Scientist: The target is a Ricin B lectin domain-containing protein from Amanita thiersii Skay4041.

Target sequence: MSESLQSGHYFIYHGNDLVGRDRREDRSLLPKHIFNKTDDKEPQWTIEALHDGRYKLYARGSPTGVEKGHVVAFLINQARAEEWHITPIRGLKGEYEISSGSKAFWEVSEPGKHSMIKAVPSTGRPEKETIPNPRFIFKIVAVPVGHEE

Starting minibinder: MREELLKLLKKYGPKNIVIIDPYGKSKLFTPSDLEKIYEEYSEFGEFEYDEEYNTLVVYKKEEEENQ

Here is the predicted structure of the unmutated complex.
Amino acid sequence: MSESLQSGHYFIYHGNDLVGRDRREDRSLLPKHIFNKTDDKEPQWTIEALHDGRYKLYARGSPTGVEKGHVVAFLINQARAEEWHITPIRGLKGEYEISSGSKAFWEVSEPGKHSMIKAVPSTGRPEKETIPNPRFIFKIVAVPVGHEE
Amino acid sequence: MREELLKLLKKYGPKNIVIIDPYGKSKLFTPSDLEKIYEEYSEFGEFEYDEEYNTLVVYKKEEEENQ
């Protein structure tokens, strides 16, 4: 079985908590935050693998990027979306860091709680840790093909 | 339903079209994507125009507020 992510539909977890847009959102066109422990029971992500090994991550059809230090989904102005790196964590099968350059690493600031996913720069991270920091680790699990839209 | 969308495009001249399904899934189009919109969607419900973003927001039928 390949460990690389193919284009498809996925759930994203932090620990046992689902990550995604909340089901309860206002009806504006403003960017929508991505939450740890979202109130959506099936927050499916669409992941598009790009030819250069990076990924677009879509939450309910809207591509994600960064606004004011947080990971958000853009309903409009979608050129602002990031092309993410999804990097396997050494020694942790099925777990990844999600980042864009040195400026935007996905971080769960309050593990186990409903909280906005932050996009933090590399300078806000401990360097050269022997044990990966769990705040930056996400599990990405494929959903069966053709069953979910 | 196609004629209704065309009338709204003429009326508001929007830069963007955002279509939102009953589950909150959204997709961004432009007026040049009309054929693509008609291929992907058969029925429309509520419409809103967002003047600040010059965007026509189209909600598919069976929005929870319709009933």

Colleague: Every structure and binding effect here is predicted by computation, not measured.

Scientist: Step one swaps K25Q, L28H and Y59Q into the binder. K25 rests on target R60 and G61, L28 on target I76 and Q78, and Y59 packs and hydrogen-bonds with target R27. Keep or toss?

Colleague: Toss; predicted binding worsens. Q25 retains target R60, H28 hydrogen-bonds to target Q78 but leaves I76, and Q59 only grazes the target. The binder shifts, gaining backbone hydrogen bonds to target R21 and R60, while its E48 loses a salt bridge to target R27 and its D50 and Y53 leave target L29. The gains apparently don't cover the losses.

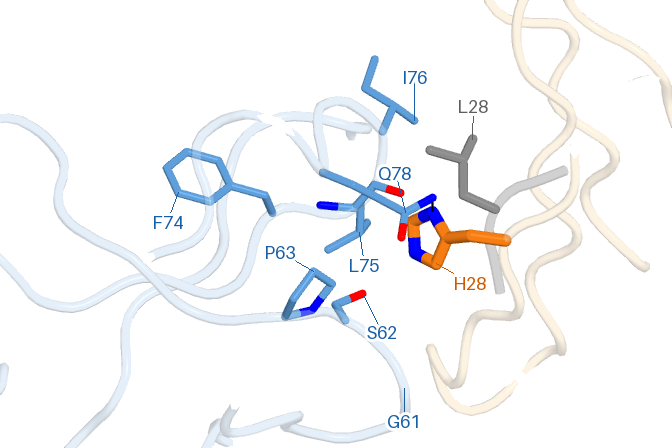
L28H near target I76 and Q78, with the old side chain gray, the new one orange and target residues blue. In every panel, a dashed line is a polar contact in that particular model; the description keeps to bonds found in a majority of the models.

Scientist: Against the reference, our best design so far, would K25I, E48Q and Y59L raise or lower predicted binding? K25 touches target R60 and G61; E48 and Y59 hold target R27.

Colleague: They're expected to lower it. No reliable pose emerges. Removing both a negative charge and an aromatic ring beside that arginine may be costly.

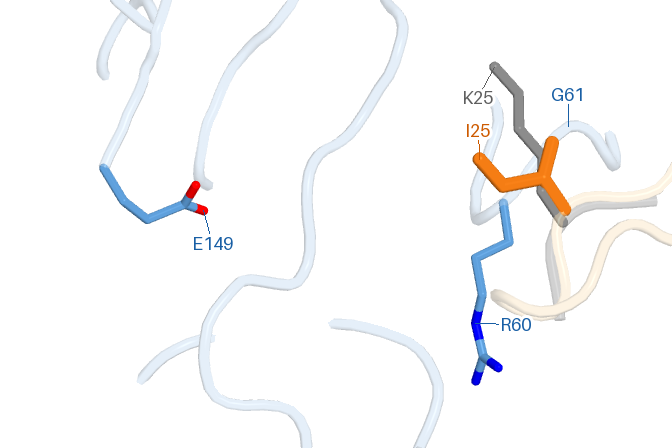
K25I beside target R60 and G61.

Scientist: Do Y59A and E65R weaken or strengthen predicted binding? Y59 lies against target R27, while loop residue E65 has no stable contact.

Colleague: They weaken it, in the prediction, and the binder's placement is uncertain. Alanine can supply neither tyrosine's broad face nor its hydroxyl, though E65R could contribute too.

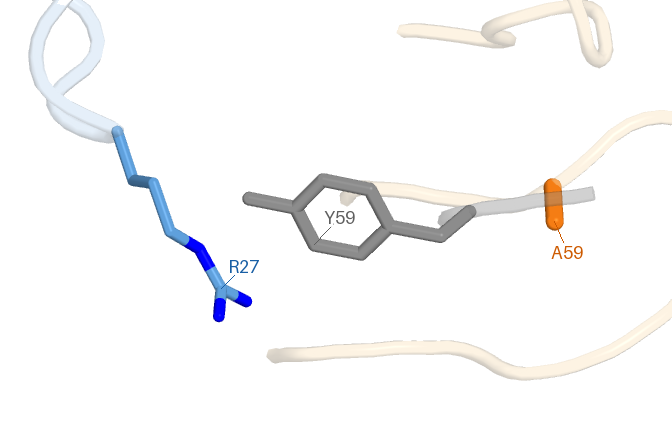
Y59A beside target R27.

Scientist: Y53L with Y59K: keep or toss? Y53, in a loop, covers target L29, L30 and I76, and Y59 meets target R27.

Colleague: Toss; predicted binding worsens sharply, with no trustworthy pose. Branched leucine may fit that hydrophobic patch poorly, but I can't separate the two swaps.

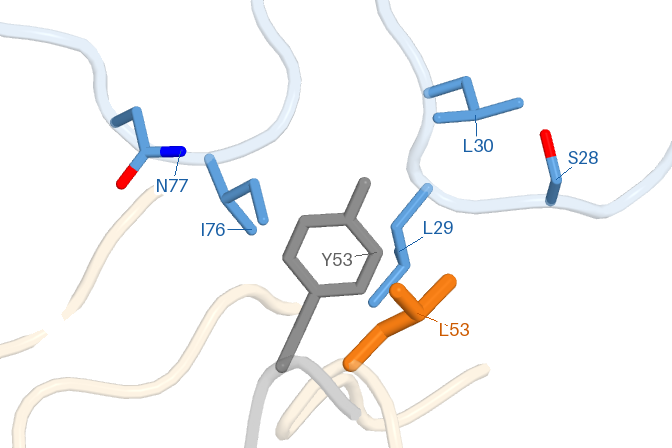
Y53L laid onto the earlier design's pose, near target L29, L30 and I76.

Scientist: Would G24L with Y59A raise or lower computed binding? G24, in the second strand, just brushes target R21 and R60, and Y59 is still on target R27.

Colleague: They're predicted to lower it a lot, and the pose is unresolved. The drop exceeds that of the earlier Y59A design, so perhaps leucine crowds the target or strains a backbone suited to glycine.

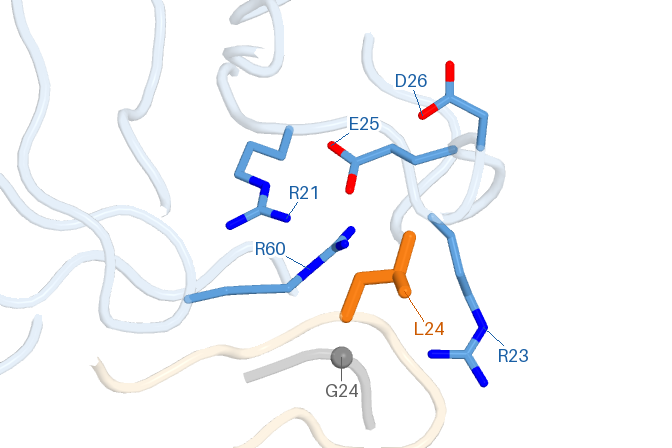
G24L laid onto the earlier design's pose, near target R21 and R60.

Scientist: Do K25N and K60L weaken or strengthen modelled binding? K25 sits against target R60 and G61; the binder's K60, in a loop, has no lasting contact.

Colleague: They're predicted to strengthen it, and this becomes the reference. N25 keeps only target R60, and L60 makes no stable contact. Removing positive charge near an arginine-rich surface may help, though neither swap is tested alone.

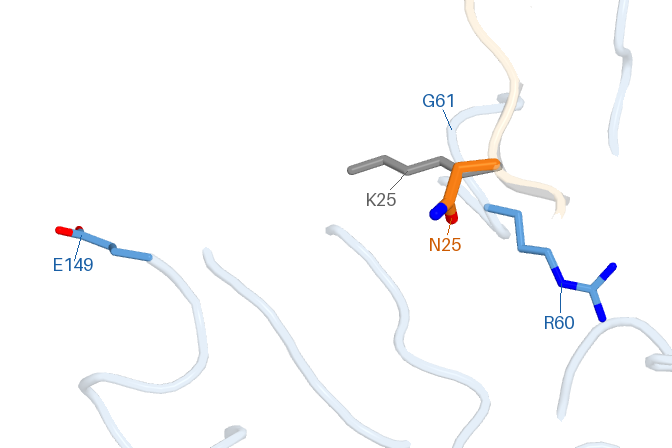
K25N beside target R60 and G61.

Scientist: L28W and Y53L: keep or toss? L28 packs against target I76 and Q78, and Y53 against target L29, L30 and I76.

Colleague: Toss; computed binding falls steeply, and there's no dependable pose. Tryptophan may be too bulky, and both swaps disturb the packing around target I76. Y53L now features in two large drops, each with a different partner.

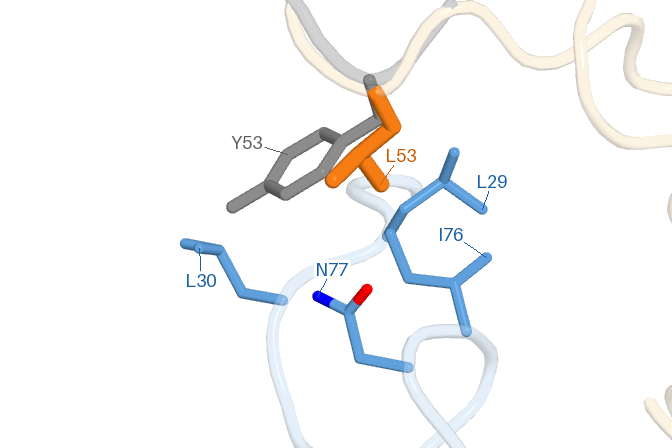
Y53L laid onto the earlier design's pose, beside target L29, L30 and I76.

Scientist: Would E43N and E64G raise or lower predicted binding? Both are loop positions with no regular target contact.

Colleague: Neither; they're expected to leave it about the same. The new residues don't engage the target either, which is probably why. The reference stays.

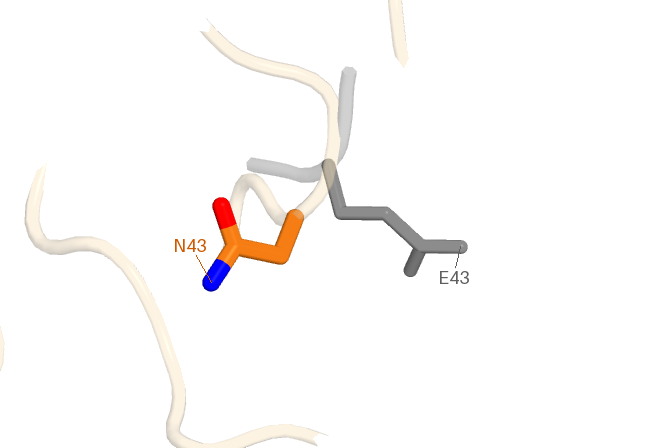
E43N, with no target residue close enough to draw.

Scientist: Do S26N, E40L and V58A weaken or strengthen computed binding? S26 hydrogen-bonds backbone to backbone with target R60 and also bonds to target S62. E40, in a helix, and V58, in a strand, hold no contact.

Colleague: Neither; predicted binding is steady, so they aren't adopted. N26 preserves those bonds and adds one to target R21, while L40 and A58 stay uninvolved. An exposed hydrogen bond often gains little because it replaces one with water.

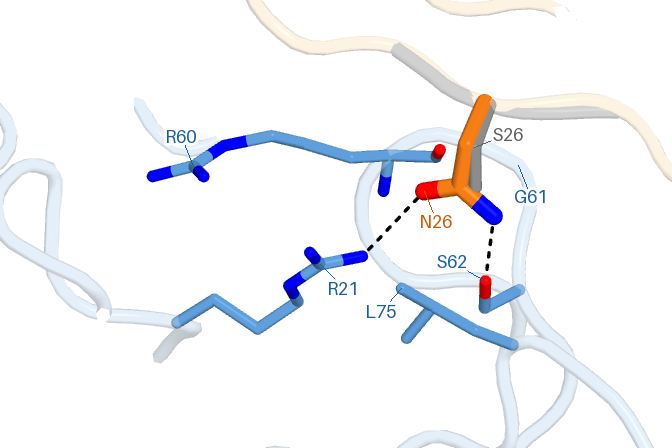
S26N among target R21, R60 and S62.

Scientist: N25Y, L28V and D50H: keep or toss? N25 touches target R60, L28 target I76 and Q78, and D50 target L29.

Colleague: Either. Predicted binding is about unchanged, so the reference stands. Y25 and H50 keep the same partners, while the shorter V28 only skims target L75 and Q78. A smaller hydrophobic residue seems tolerable there, at least in this combination.

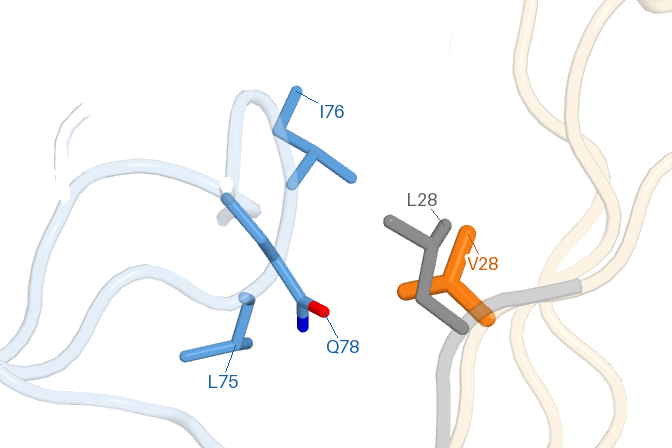
L28V near target L75, I76 and Q78.

Scientist: Would Y23D, E46Y and Y59I raise or lower modelled binding? In the reference, the binder's Y23 makes a backbone hydrogen bond to target R23. E46 forms a salt bridge with target R27, which Y59 also holds.

Colleague: Lower it, by the prediction. D23 keeps the backbone bond, but neither Y46 nor I59 stays in contact. Letting go of target R27 at both positions is the probable cost.

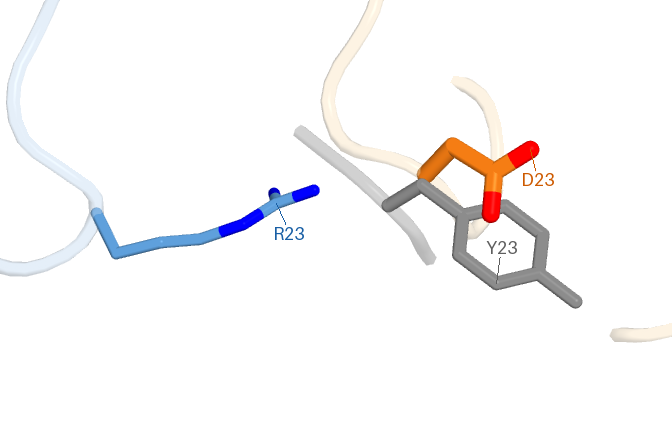
Y23D beside target R23.

Scientist: Do Y53E and Y59R weaken or strengthen predicted binding? The tyrosines cover target L29, L30 and I76, and target R27, respectively.

Colleague: Neither; it's steady in the prediction, and we keep the reference. E53 still packs on target L29 and I76, presumably through its methylene groups. R59 lies against target R27 and bonds to its backbone, perhaps offsetting their like charges and the loss of binder E48's salt bridge. So neither tyrosine looks indispensable.

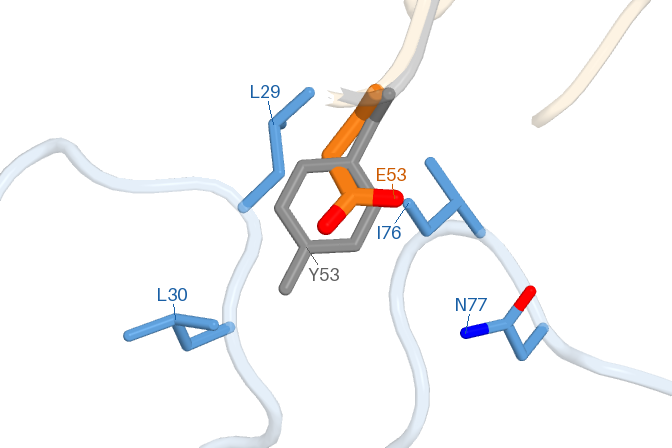
Y53E near target L29, L30 and I76.

Scientist: Y23R, E48V and E64G: keep or toss? Y23 has its backbone bond to target R23, E48 pairs with target R27, and E64 has no stable partner.

Colleague: Keep; predicted binding improves, giving a new reference. The binder's R23 retains the backbone bond and adds a salt bridge to target E148. V48 hardly reaches target R27, and G64 stays free. The new charge pair may contribute, though the swaps aren't isolated, and E48's bridge appears expendable.

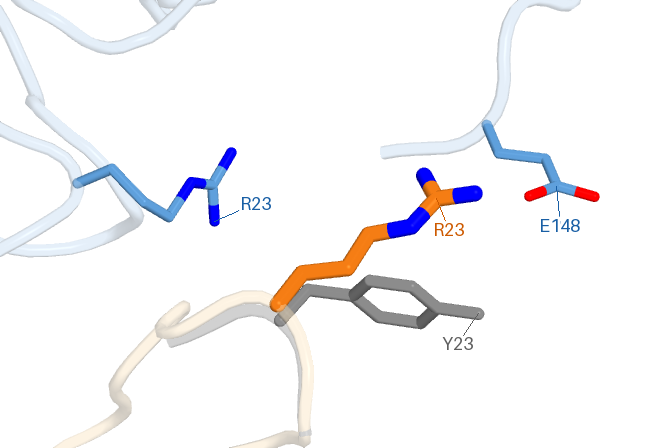
Y23R with target R23 and E148.

Scientist: Would L28H, V57R and Y59T raise or lower computed binding? L28 meets target I76 and Q78, V57 in the fourth strand rests on target L29, and Y59 holds target R27.

Colleague: They're expected to lower it greatly, with no credible pose. Polar or charged groups replace two hydrophobic contacts, and burying arginine against a leucine would be especially expensive.

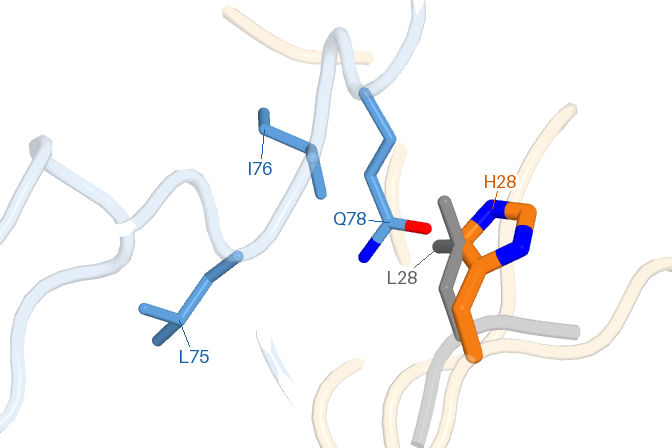
L28H near target L75, I76 and Q78.

Scientist: Do N25F and Y59Q weaken or strengthen modelled binding? N25 leans on target R60, and Y59 on target R27.

Colleague: The prediction says they weaken it. F25 still touches target R60, but Q59 loses contact, and binder E46's salt bridge to target R27 goes too. Since tyrosine was tolerated at 25, I suspect the losses around that arginine.

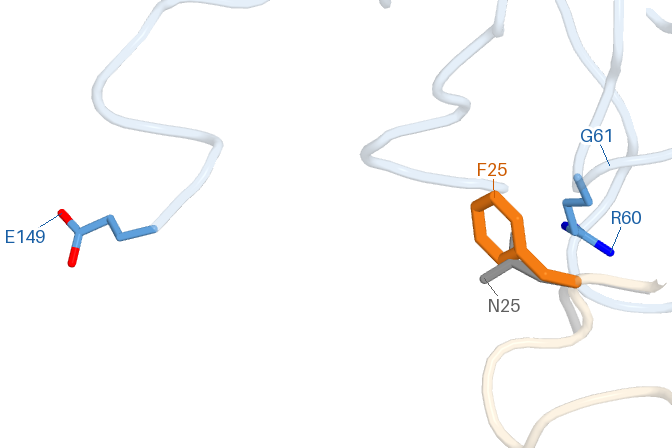
N25F beside target R60 and G61.

Scientist: R23I and L28S: keep or toss? The binder's R23 bonds to target R23 and E148, and L28 packs against target I76 and Q78.

Colleague: Toss; modelled binding is much worse, and the pose is uncertain. Isoleucine can't form a salt bridge, and small, polar serine would probably leave target I76 uncovered.

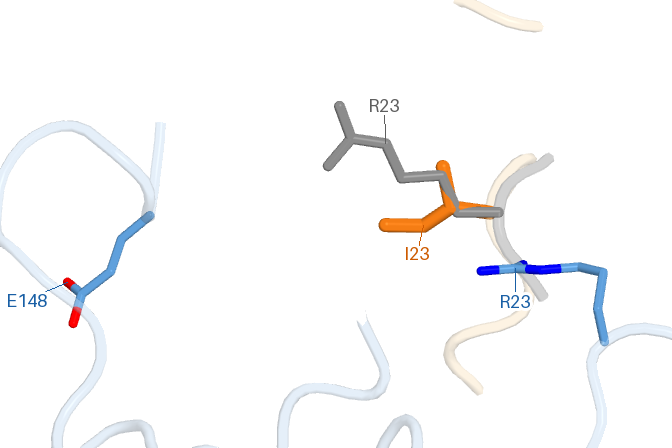
R23I near target R23 and E148.

Scientist: Would V18I, V48N and Y59K raise or lower predicted binding? V18, in the first strand, lightly touches target L29, L75 and I76. V48 grazes target R27, while Y59 packs and hydrogen-bonds there.

Colleague: They're expected to raise it, and this becomes the reference. I18 packs against target L75, and binder T55 gains target I76. N48 and K59 have no stable contact, and the bridge to target E148 is no longer seen. Better hydrophobic packing may outweigh releasing target R27, but no swap can be credited alone. Y59K also appeared in a large drop, so its partners seem to matter.

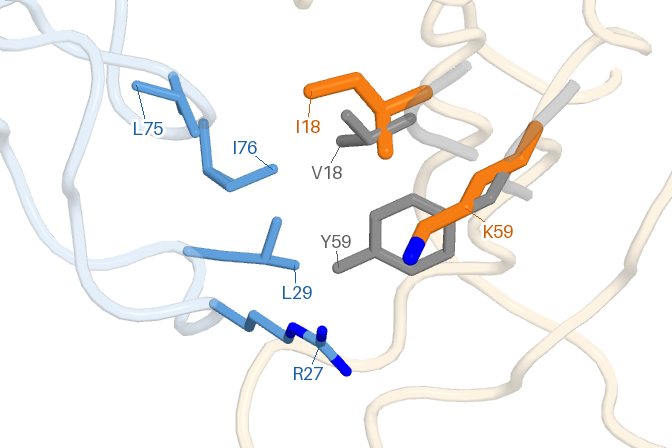
V18I and Y59K, with target R27, L29, L75 and I76.

Scientist: Do R23A, L28E and D50V weaken or strengthen computed binding? The binder's R23 has its backbone bond to target R23, L28 touches target I76 and Q78, and D50, in the third strand, touches target L29.

Colleague: They weaken predicted binding severely, leaving no reliable pose. A charge against target I76 is a plausible cause, although the other swaps could share the blame.

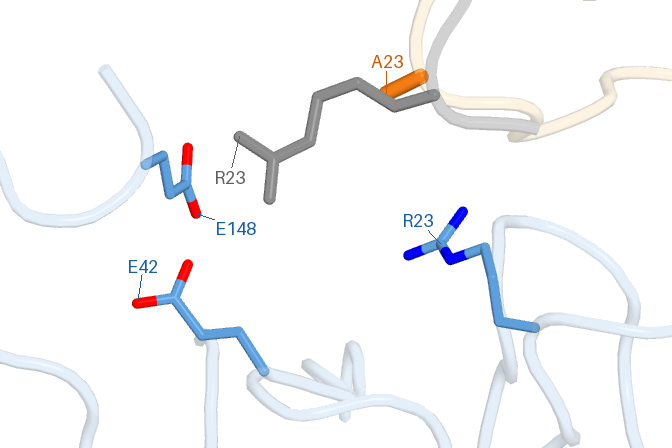
R23A laid onto the earlier design's pose, near target R23, E42 and E148.

Scientist: Which design is best overall?

Colleague: The one carrying V18I, Y23R, K25N, E48N, Y59K, K60L and E64G. It is predicted to bind far better than the start, with a confidently modelled interface.

Final sequence: MREELLKLLKKYGPKNIIIIDPRGNSKLFTPSDLEKIYEEYSEFGEFNYDEEYNTLVVKLKEEGENQ

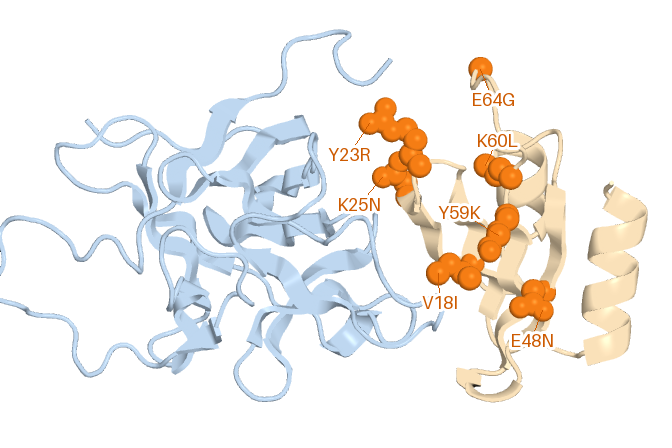
The whole final complex, with the target pale blue, the binder pale orange and side chains that differ from the start as orange spheres.

Scientist: What does this target want from a binder?

Colleague: The predictions favor covering target L29, L30, L75 and I76, using binder I18, L28, D50, Y53, T55 and V57. Keep 18, 28 and 57 aliphatic. At 28, valine is tolerated, while every design with a polar, charged or very bulky replacement fares worse. Position 53 accepts tyrosine or glutamate, but both leucine designs fall sharply. Position 50 takes aspartate or histidine.

They also favor hydrogen bonds along the binder's second strand and the loop before it: serine or asparagine at 26 for target R60 and S62, neutral asparagine at 25 against target R60, and a backbone bond from 23, best seen with arginine, to target R23. Keep glycine at 24. Contact with target R27 looks negotiable: most designs that replace Y59 lose ground, yet the best does without it, alongside added packing on target L75 and I76. These preferences are inferred from grouped swaps, and the main thing they warn against is opening up that hydrophobic patch or burying charge in it.